This target is a Rieske domain-containing protein from a Chloroflexota bacterium, and the sequence may be one domain of a longer protein. Rieske domains typically hold an iron-sulfur cluster.

Target sequence: MYYQKVATLADVRPGETKQVSPRSGIHILLCNVAGIMYAVKDACTHDGGILGWGGLEGNIIECPRHGAQFDVITGGVVAPPAGTPLLTYAVRIVGQDIEVGLEA

The binder is a nanobody, a single antibody domain that reaches its target mainly through three loops, CDR1, CDR2 and CDR3. Both chains are numbered sequentially from their first residue.

Starting binder sequence: QVQLQESGGGLVQPGGSLRLSCAASGSVDSIDVMGWYRQAPGKQREQVATILDSGSPRYADSVKGRFTISRDNAKNTVYLQMNSLKPEDTAVYYCNAKYYDLRGIPHESWGQGTQVTVSS

This is the structural model for those sequences.
Amino acid sequence: MYYQKVATLADVRPGETKQVSPRSGIHILLCNVAGIMYAVKDACTHDGGILGWGGLEGNIIECPRHGAQFDVITGGVVAPPAGTPLLTYAVRIVGQDIEVGLEA
Amino acid sequence: QVQLQESGGGLVQPGGSLRLSCAASGSVDSIDVMGWYRQAPGKQREQVATILDSGSPRYADSVKGRFTISRDNAKNTVYLQMNSLKPEDTAVYYCNAKYYDLRGIPHESWGQGTQVTVSS
């Protein structure tokens, strides 16, 4: 596992999300929950819908396609139709940089 | 591809109102998210309001309580009612649509923009 810079703190204010793609085929949604940065796979586990098109309310992201909801802290399902949790990524802050942990 | 046609911009005095409209056309079953963004000179484009196909809206903090987004899915049209306008609302307003094409590929379309100017 290695860390890669994907954004800065100025890019993602509290309550905001940002879609990042640090490597081909990897799509991550950064979620700023009250000043704490989380990272999840930017694809609904129900149908692959783009989560970054939806809205973040507190720690809950809603997929705009069919309304599945997930807890971005744990990846856990909060509301159907999704039945499996999101993949989560390790996040660290280095200075002003947001870095995510990736597999080599 | 989805094409977007905006209307309703103009010059208005502070405290006034405008209603923006954006009609979408093209070969799609539905448009997942429609919305309005704005860009003032020398500033980055920012989200103003978005609305899901279900009708669920989201607003930037700077416009909450003053602006209302709505959509008519039968006409594929999104509206922005702007009340209590301030000079700080002066910008080019852009319509945006996010959708999947018939092959399931995600797309994002932008309108050409409509100028809103708030000054006495």

The site on the target mixes three kinds of surface. Trp53 and Ile50 offer hydrophobic contact, Glu57 and Glu62 bring negative charge, and Arg65 brings positive charge. Gly54, Gly55, Leu56, Cys63, Pro64, His66 and Gly67 fill in the rest.

In the starting model, CDR1 places Asp32 against the target's Trp53 and Arg65, and Val33 on Pro64. CDR2 sets Leu52 on Pro64 and Arg58 on Gly55. In CDR3, Lys98 lies on Trp53, while Tyr100 and Pro106 both touch Ile50 and Trp53.

The structures are computed, and so is every effect on binding, judged from how a structure prediction model rated the interface; nothing here is measured.

## Step 1: D32L/Y100F

What happens when Asp32 in CDR1 becomes Leu and Tyr100 in CDR3 becomes Phe?

Prediction: the pair is strongly deleterious, and the starting design remains the best design so far. Asp32 forms a salt bridge with the target's Arg65, and Tyr100 hydrogen-bonds to the backbone of Ile50. The model finds no reliable placement for the variant, so its new contacts can't be read. Both changes remove polar groups, a plausible reason, but their effects can't be separated.

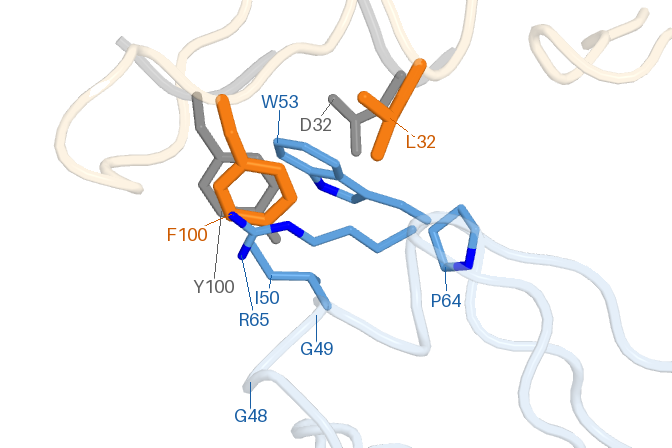
D32L/Y100F near target residues Ile50, Trp53 and Arg65, with the old side chains gray, the new ones orange and the target blue. Each close-up shows one of several predicted models, with close polar atoms joined by dashes; a bond that most other predictions lack is treated as absent in the text.

## Step 2: Y99D/Y100R

What if two neighboring CDR3 tyrosines turn charged, Tyr99 to Asp and Tyr100 to Arg?

Prediction: binding is greatly reduced, so this pair is dropped. Tyr99 only grazes the target's Trp53, while Tyr100 lies against Ile50, Trp53 and Arg65. No dependable pose emerges for the variant. Arg100 would bring positive charge close to the target's Arg65, which may contribute, though Asp99 changes at the same time.

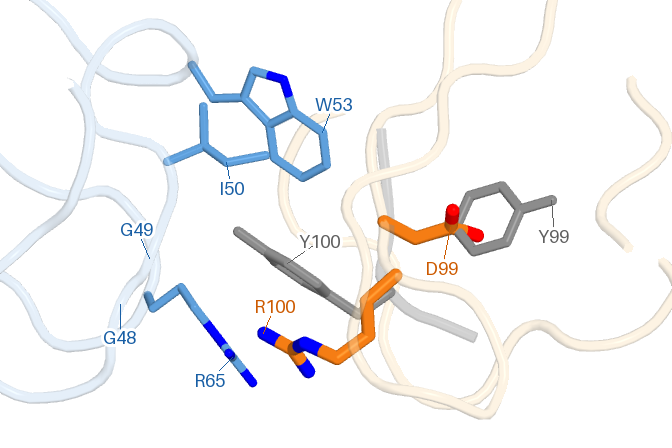
Y99D/Y100R laid onto the earlier design's pose, near target residues Ile50, Trp53 and Arg65.

## Step 3: D32E

Does Asp32 in CDR1 tolerate a change to Glu, which has the same charge on a longer side chain?

Prediction: the change is neutral, and the best design so far keeps Asp32. Glu32 still touches the target's Trp53 and still forms the salt bridge with Arg65, now with closer packing on that arginine. The preserved negative charge probably explains why so little changes.

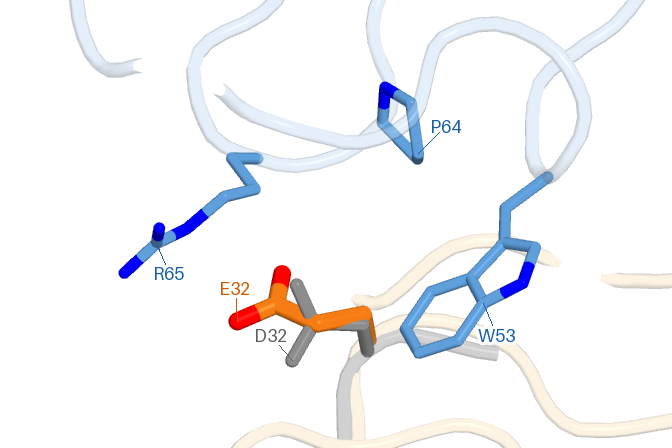
D32E near target residues Trp53, Pro64 and Arg65.

## Step 4: L52W

What does a large aromatic side chain do in CDR2, with Leu52 changed to Trp?

Prediction: affinity is expected to be enhanced, and L52W is carried forward. Leu52 rests on the target's Pro64 alone, whereas Trp52 covers Gly54, Glu62 and Pro64. The larger surface of Trp is the likely source of the gain.

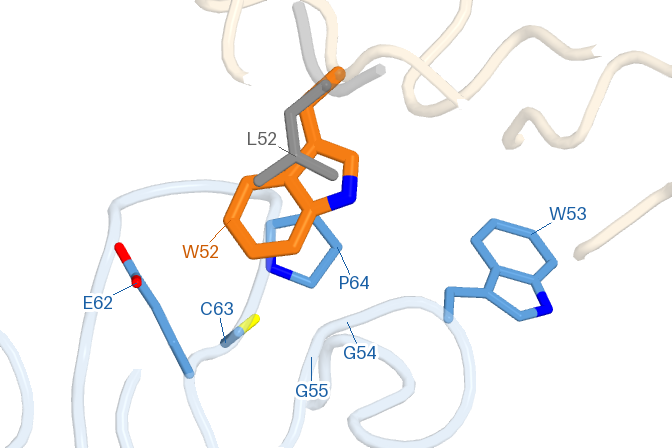
L52W near target residues Gly54, Glu62 and Pro64.

## Step 5: Y99L

With Trp52 in place, what if Tyr99 in CDR3 becomes Leu?

Prediction: this is severely harmful, and Tyr99 stays. The result is surprising, because Tyr99 makes only slight contact with the target's Trp53. The variant has no trustworthy pose, and the contacts alone don't explain so large an effect.

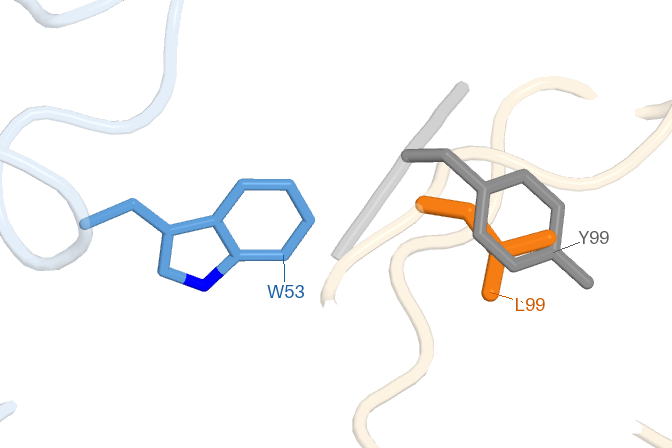
Y99L near target residue Trp53.

## Step 6: V33I

Can Val33 in CDR1 take one more carbon, as Ile?

Prediction: binding is much reduced, and Val33 is kept. Val33 sits on the target's Pro64, and with Ile the model can't settle the interface. Ile is just as hydrophobic but larger, so limited room is a reasonable guess.

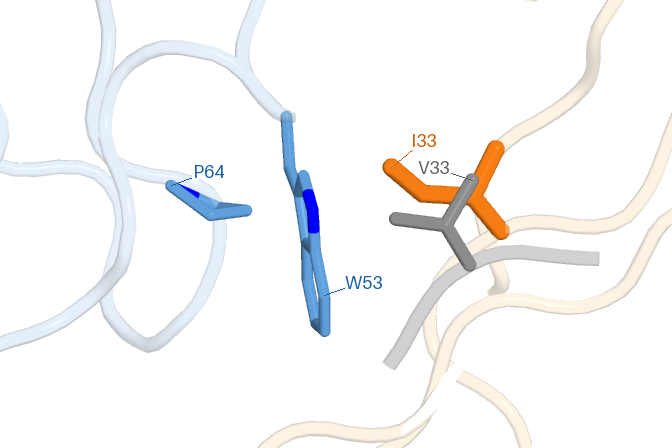
V33I near target residues Trp53 and Pro64.

## Step 7: W52Y/Y99F

How does the interface respond when Trp52 in CDR2 becomes Tyr and Tyr99 in CDR3 becomes Phe?

Prediction: the pair is deleterious, and the best design so far is unchanged. Tyr52 still covers the target's Gly54, Glu62 and Pro64, and even adds a hydrogen bond to the backbone of Gly55. Phe99 touches Trp53 as lightly as Tyr99 did. Nothing in these contacts accounts for the loss.

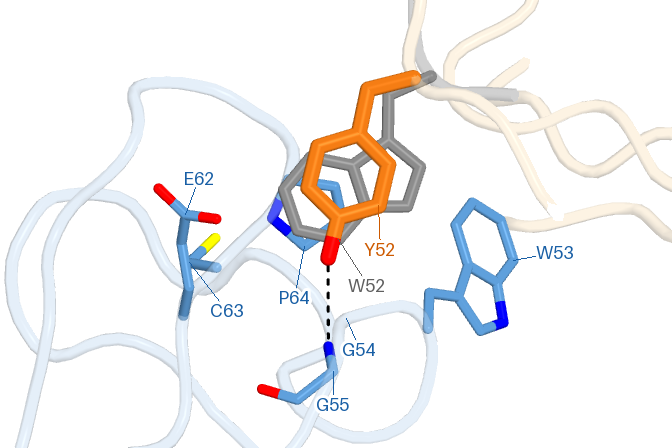
W52Y near target residues Gly54, Gly55, Glu62 and Pro64.

## Step 8: K98A

What if Lys98 in CDR3 is cut back to Ala?

Prediction: the effect is strongly harmful, so Lys98 remains. Lys98 lies along the target's Trp53, and Ala lacks both the length and the charge of Lys. Losing that cover on Trp53 is a likely cause, although the variant yields no firm pose to check it against.

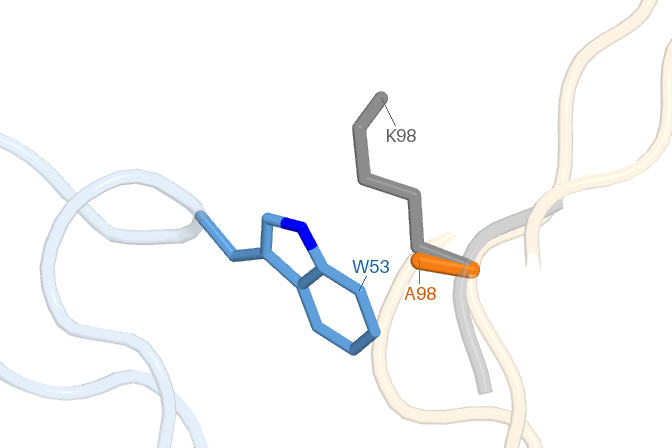
K98A laid onto the earlier design's pose, near target residue Trp53.

## Step 9: D32G/Y99F

What if Asp32 in CDR1 loses its side chain altogether, as Gly, while Tyr99 in CDR3 becomes Phe?

Prediction: affinity is expected to fall sharply, and neither change is kept. Asp32 contributes the salt bridge to the target's Arg65 and contact with Trp53, and Gly can supply neither. That may be the main cause, but Phe99 arrives at the same time and the model offers no clear pose.

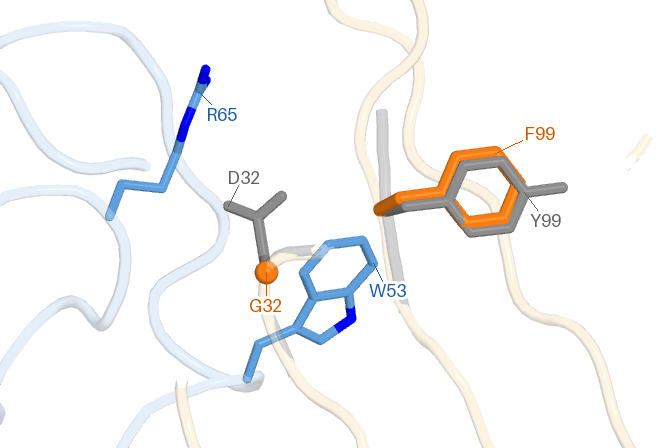
D32G/Y99F laid onto the earlier design's pose, near target residues Trp53 and Arg65.

## Step 10: R58L

What follows when Arg58 in CDR2 becomes the uncharged Leu?

Prediction: the change is highly deleterious, and Arg58 stays. In the best design so far, Arg58 forms a salt bridge with the target's Glu62. Leu can't pair with an acid, which probably matters here, though the interface isn't resolved with confidence.

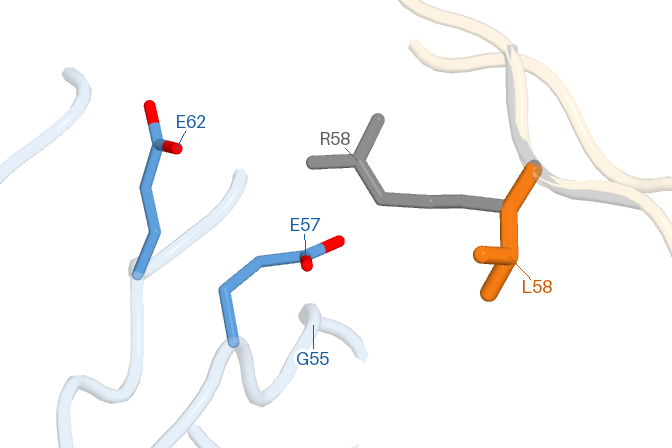
R58L laid onto the earlier design's pose, near target residues Gly55, Glu57 and Glu62.

## Step 11: W52L/H107V

What if Trp52 in CDR2 returns to Leu while His107 in CDR3 becomes Val?

Prediction: binding is heavily reduced, and the pair is set aside. Leu52 keeps contact with the target's Glu62 and Pro64 but loses Gly54. Val107 brushes Trp53 just as His107 did, and the binder's Val33 now reaches Trp53 too. The smaller side chain at 52 may play a part, but these modest shifts don't explain the size of the drop.

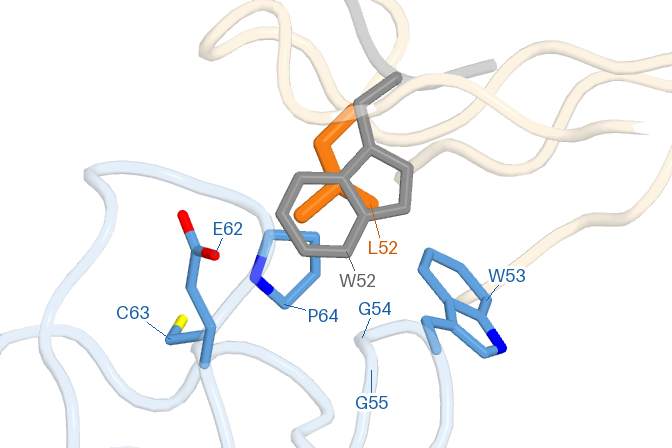
W52L near target residues Gly54, Glu62 and Pro64.

## Step 12: Y100M

What does Met do in place of Tyr100 in CDR3?

Prediction: the change is beneficial, and the best design so far now carries Trp52 and Met100. Met100 still packs on the target's Ile50 and Trp53, but gives up Tyr100's hydrogen bond to the Ile50 backbone and its contact with Arg65. Elsewhere, the binder's Asp32 packs on Arg65, and the backbones of Asp53 and Ser54 hydrogen-bond with that of Pro64. Met is unbranched and hydrophobic, which may suit this patch and let the neighboring loops sit closer.

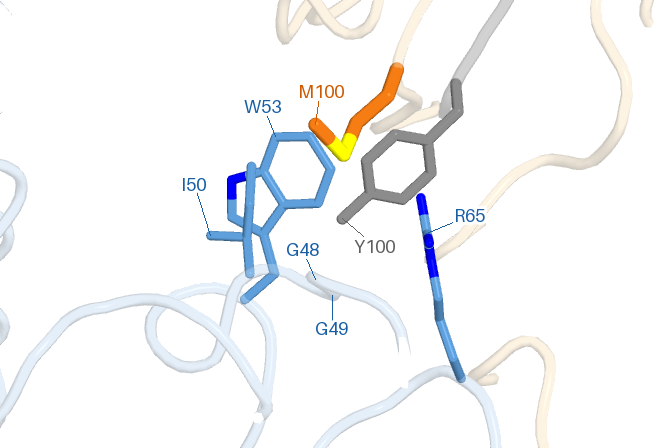
Y100M near target residues Ile50, Trp53 and Arg65.

## Step 13: Y99L

Now that Met100 is its neighbor, how does Tyr99 in CDR3 respond to Leu?

Prediction: the change is harmful, though less so than in Step 5, and Tyr99 is retained. Leu99 makes the same faint contact with the target's Trp53. Met100, however, no longer packs on Trp53, and Ser54 loses a hydrogen bond to the backbone of Pro64. The damage seems to be indirect.

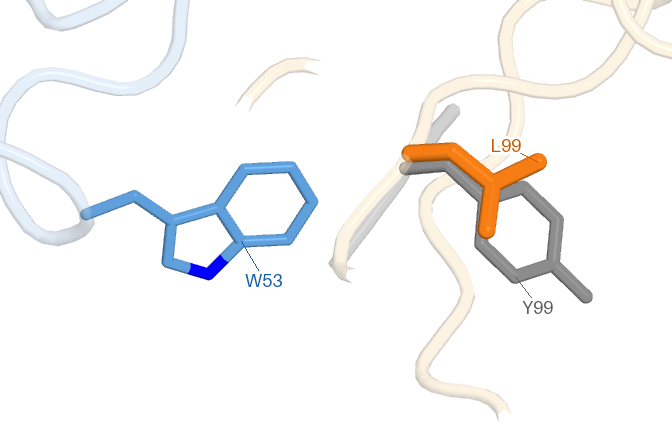
Y99L near target residue Trp53.

## Step 14: D32N/K98S

What if Asp32 in CDR1 becomes Asn and Lys98 in CDR3 becomes Ser, so that both charges go?

Prediction: the pair is strongly deleterious, and both original residues stay. Asp32 holds the target's Arg65 through a salt bridge, and Lys98 covers Trp53. Asn is close to Asp in size but carries no charge, and Ser is short and neutral. Lost charge is the simplest explanation, but the shares can't be divided, and no convincing pose is available.

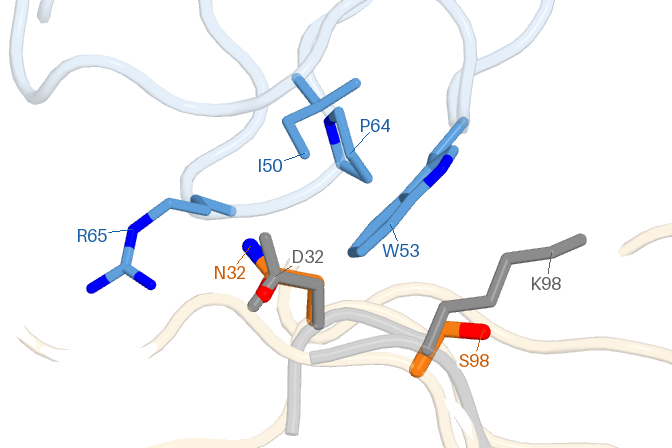
D32N/K98S near target residues Trp53 and Arg65.

## Step 15: D32N/Y99F

What if Asn32 in CDR1 is paired with Phe99 in CDR3 instead?

Prediction: binding is again greatly reduced, and the best design so far stands. Asn can't replace Asp32's salt bridge with the target's Arg65, which fits the result. Phe99 removes a hydroxyl from a residue that hardly meets Trp53, yet its share can't be ruled out. The variant's pose is too uncertain to help.

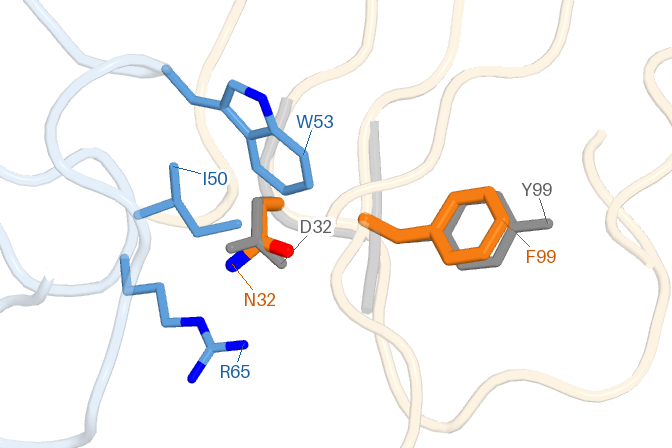
D32N/Y99F laid onto the earlier design's pose, near target residues Trp53 and Arg65.

## Step 16: Y99W

Could a larger aromatic residue, Trp, serve at position 99 in CDR3?

Prediction: affinity is expected to drop severely, and Tyr99 is kept. Trp99 meets the target's Trp53 as slightly as Tyr99 does, so the listed contacts offer no explanation.

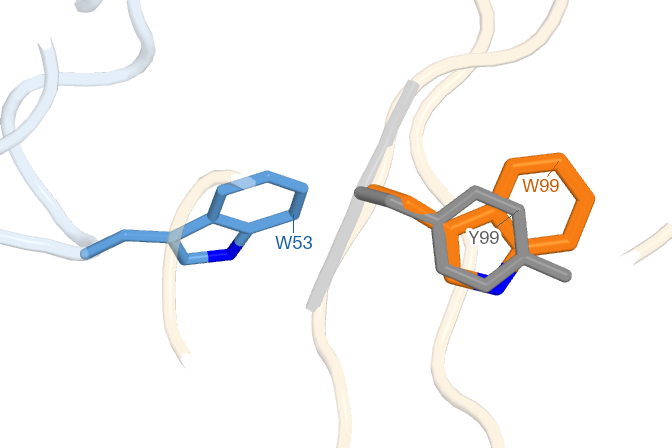
Y99W near target residue Trp53.

## Step 17: D32M/K98I

What if hydrophobic residues replace both charges, with Asp32 in CDR1 becoming Met and Lys98 in CDR3 becoming Ile?

Prediction: the pair is severely harmful and isn't carried forward. Neither new side chain is charged, so Met32 can't form the salt bridge with the target's Arg65, and Ile98 replaces the long, charged Lys over Trp53. Either loss could be responsible, and the model gives no settled interface.

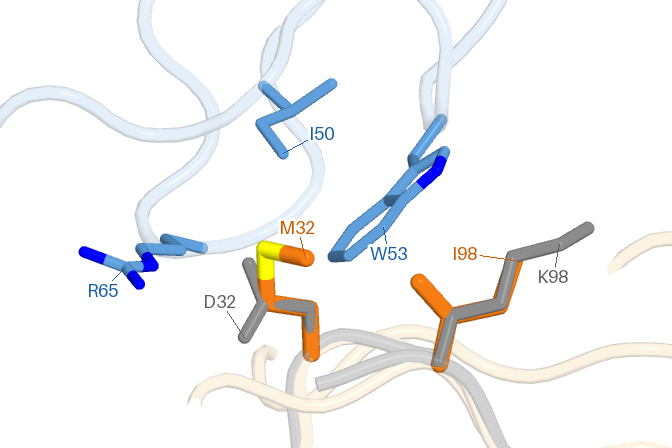
D32M/K98I laid onto the earlier design's pose, near target residues Trp53 and Arg65.

## Step 18: W52L/D53L

What if two adjacent CDR2 residues, Trp52 and Asp53, both become Leu?

Prediction: the pair is helpful, and it joins Met100 in the best design so far. Leu52 keeps the target's Gly54, Glu62 and Pro64 but gives up Gly55. Leu53 keeps its backbone hydrogen bond with Pro64 and its packing on Arg65. Around them, Asp32 gains contact with Pro64, Val33 moves from Pro64 to Trp53, and Ser54 exchanges a hydrogen bond to the Pro64 backbone for one to Glu62. Removing Asp53's negative charge near Glu62 may help, but the two changes aren't tested apart.

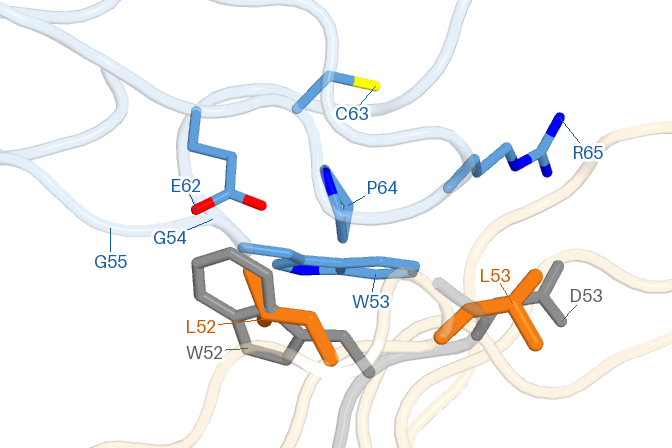
W52L/D53L near target residues Gly54, Glu62, Pro64 and Arg65.

## Step 19: L52M

Does it matter whether position 52 in CDR2 holds Leu or Met?

Prediction: the swap is neutral, and Leu52 stays. Met52 touches the same target residues, Gly54, Glu62 and Pro64. Val33 regains Pro64 while Asp32 loses it. Two flexible hydrophobic side chains of similar size seem interchangeable here.

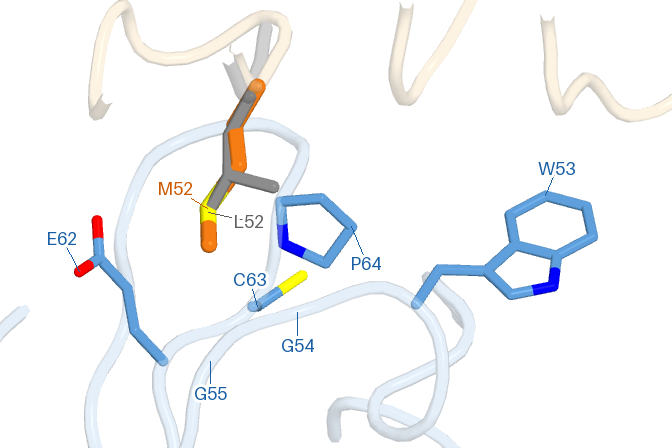
L52M near target residues Gly54, Glu62 and Pro64.

## The final design

The overall best is the design from Step 18. It differs from the start only by D53L and Y100M, since position 52 is Leu again, and its predicted binding is far better than the start's.

Final binder sequence: QVQLQESGGGLVQPGGSLRLSCAASGSVDSIDVMGWYRQAPGKQREQVATILLSGSPRYADSVKGRFTISRDNAKNTVYLQMNSLKPEDTAVYYCNAKYMDLRGIPHESWGQGTQVTVSS

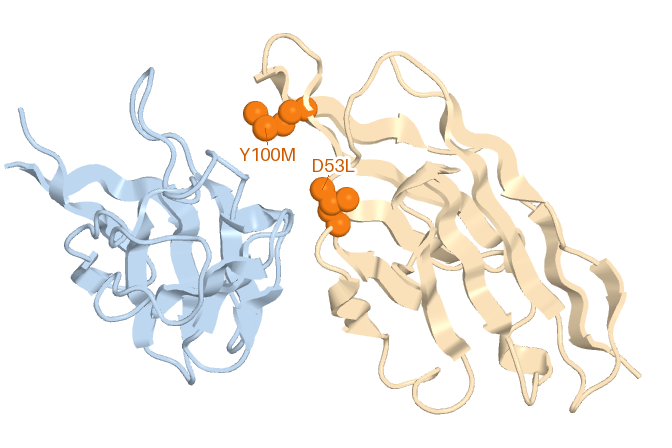
The whole final complex, with the target in pale blue, the binder in pale orange and the side chains that differ from the start as orange spheres.

## What this target wants from a binder

The predictions favor an acidic residue at position 32, facing the target's Arg65. Asp and Glu score alike, while every uncharged replacement does far worse, though always alongside a second change. They also favor Arg58, which pairs with Glu57 in the final model, and Lys98 over Trp53. Leu58 and Ala98 each fail alone.

The hydrophobic positions are more particular. Val33 suits its place, and Ile doesn't. Met100 fits against Ile50 and Trp53 and improves on Tyr. Position 52 depends on its surroundings: Trp beats Leu early on, yet Leu works well beside Leu53, where Met does equally well. Leu53 itself is seen only together with Leu52.

Tyr99 is best left alone. Leu and Trp both hurt, and Phe appears only in pairs that fail, for reasons the contacts don't show. Ser54 and Ser56 hydrogen-bond to Glu62 in the final model, and Pro106 packs on Ile50 and Trp53, but none of the three is tested.

In short, the predictions favor keeping charges matched to Arg65 and the glutamates, and laying hydrophobic side chains that fit over Ile50, Trp53 and Pro64. They advise against removing the charge at 32, 58 or 98, enlarging Val33, or judging a residue like Tyr99 by its few contacts.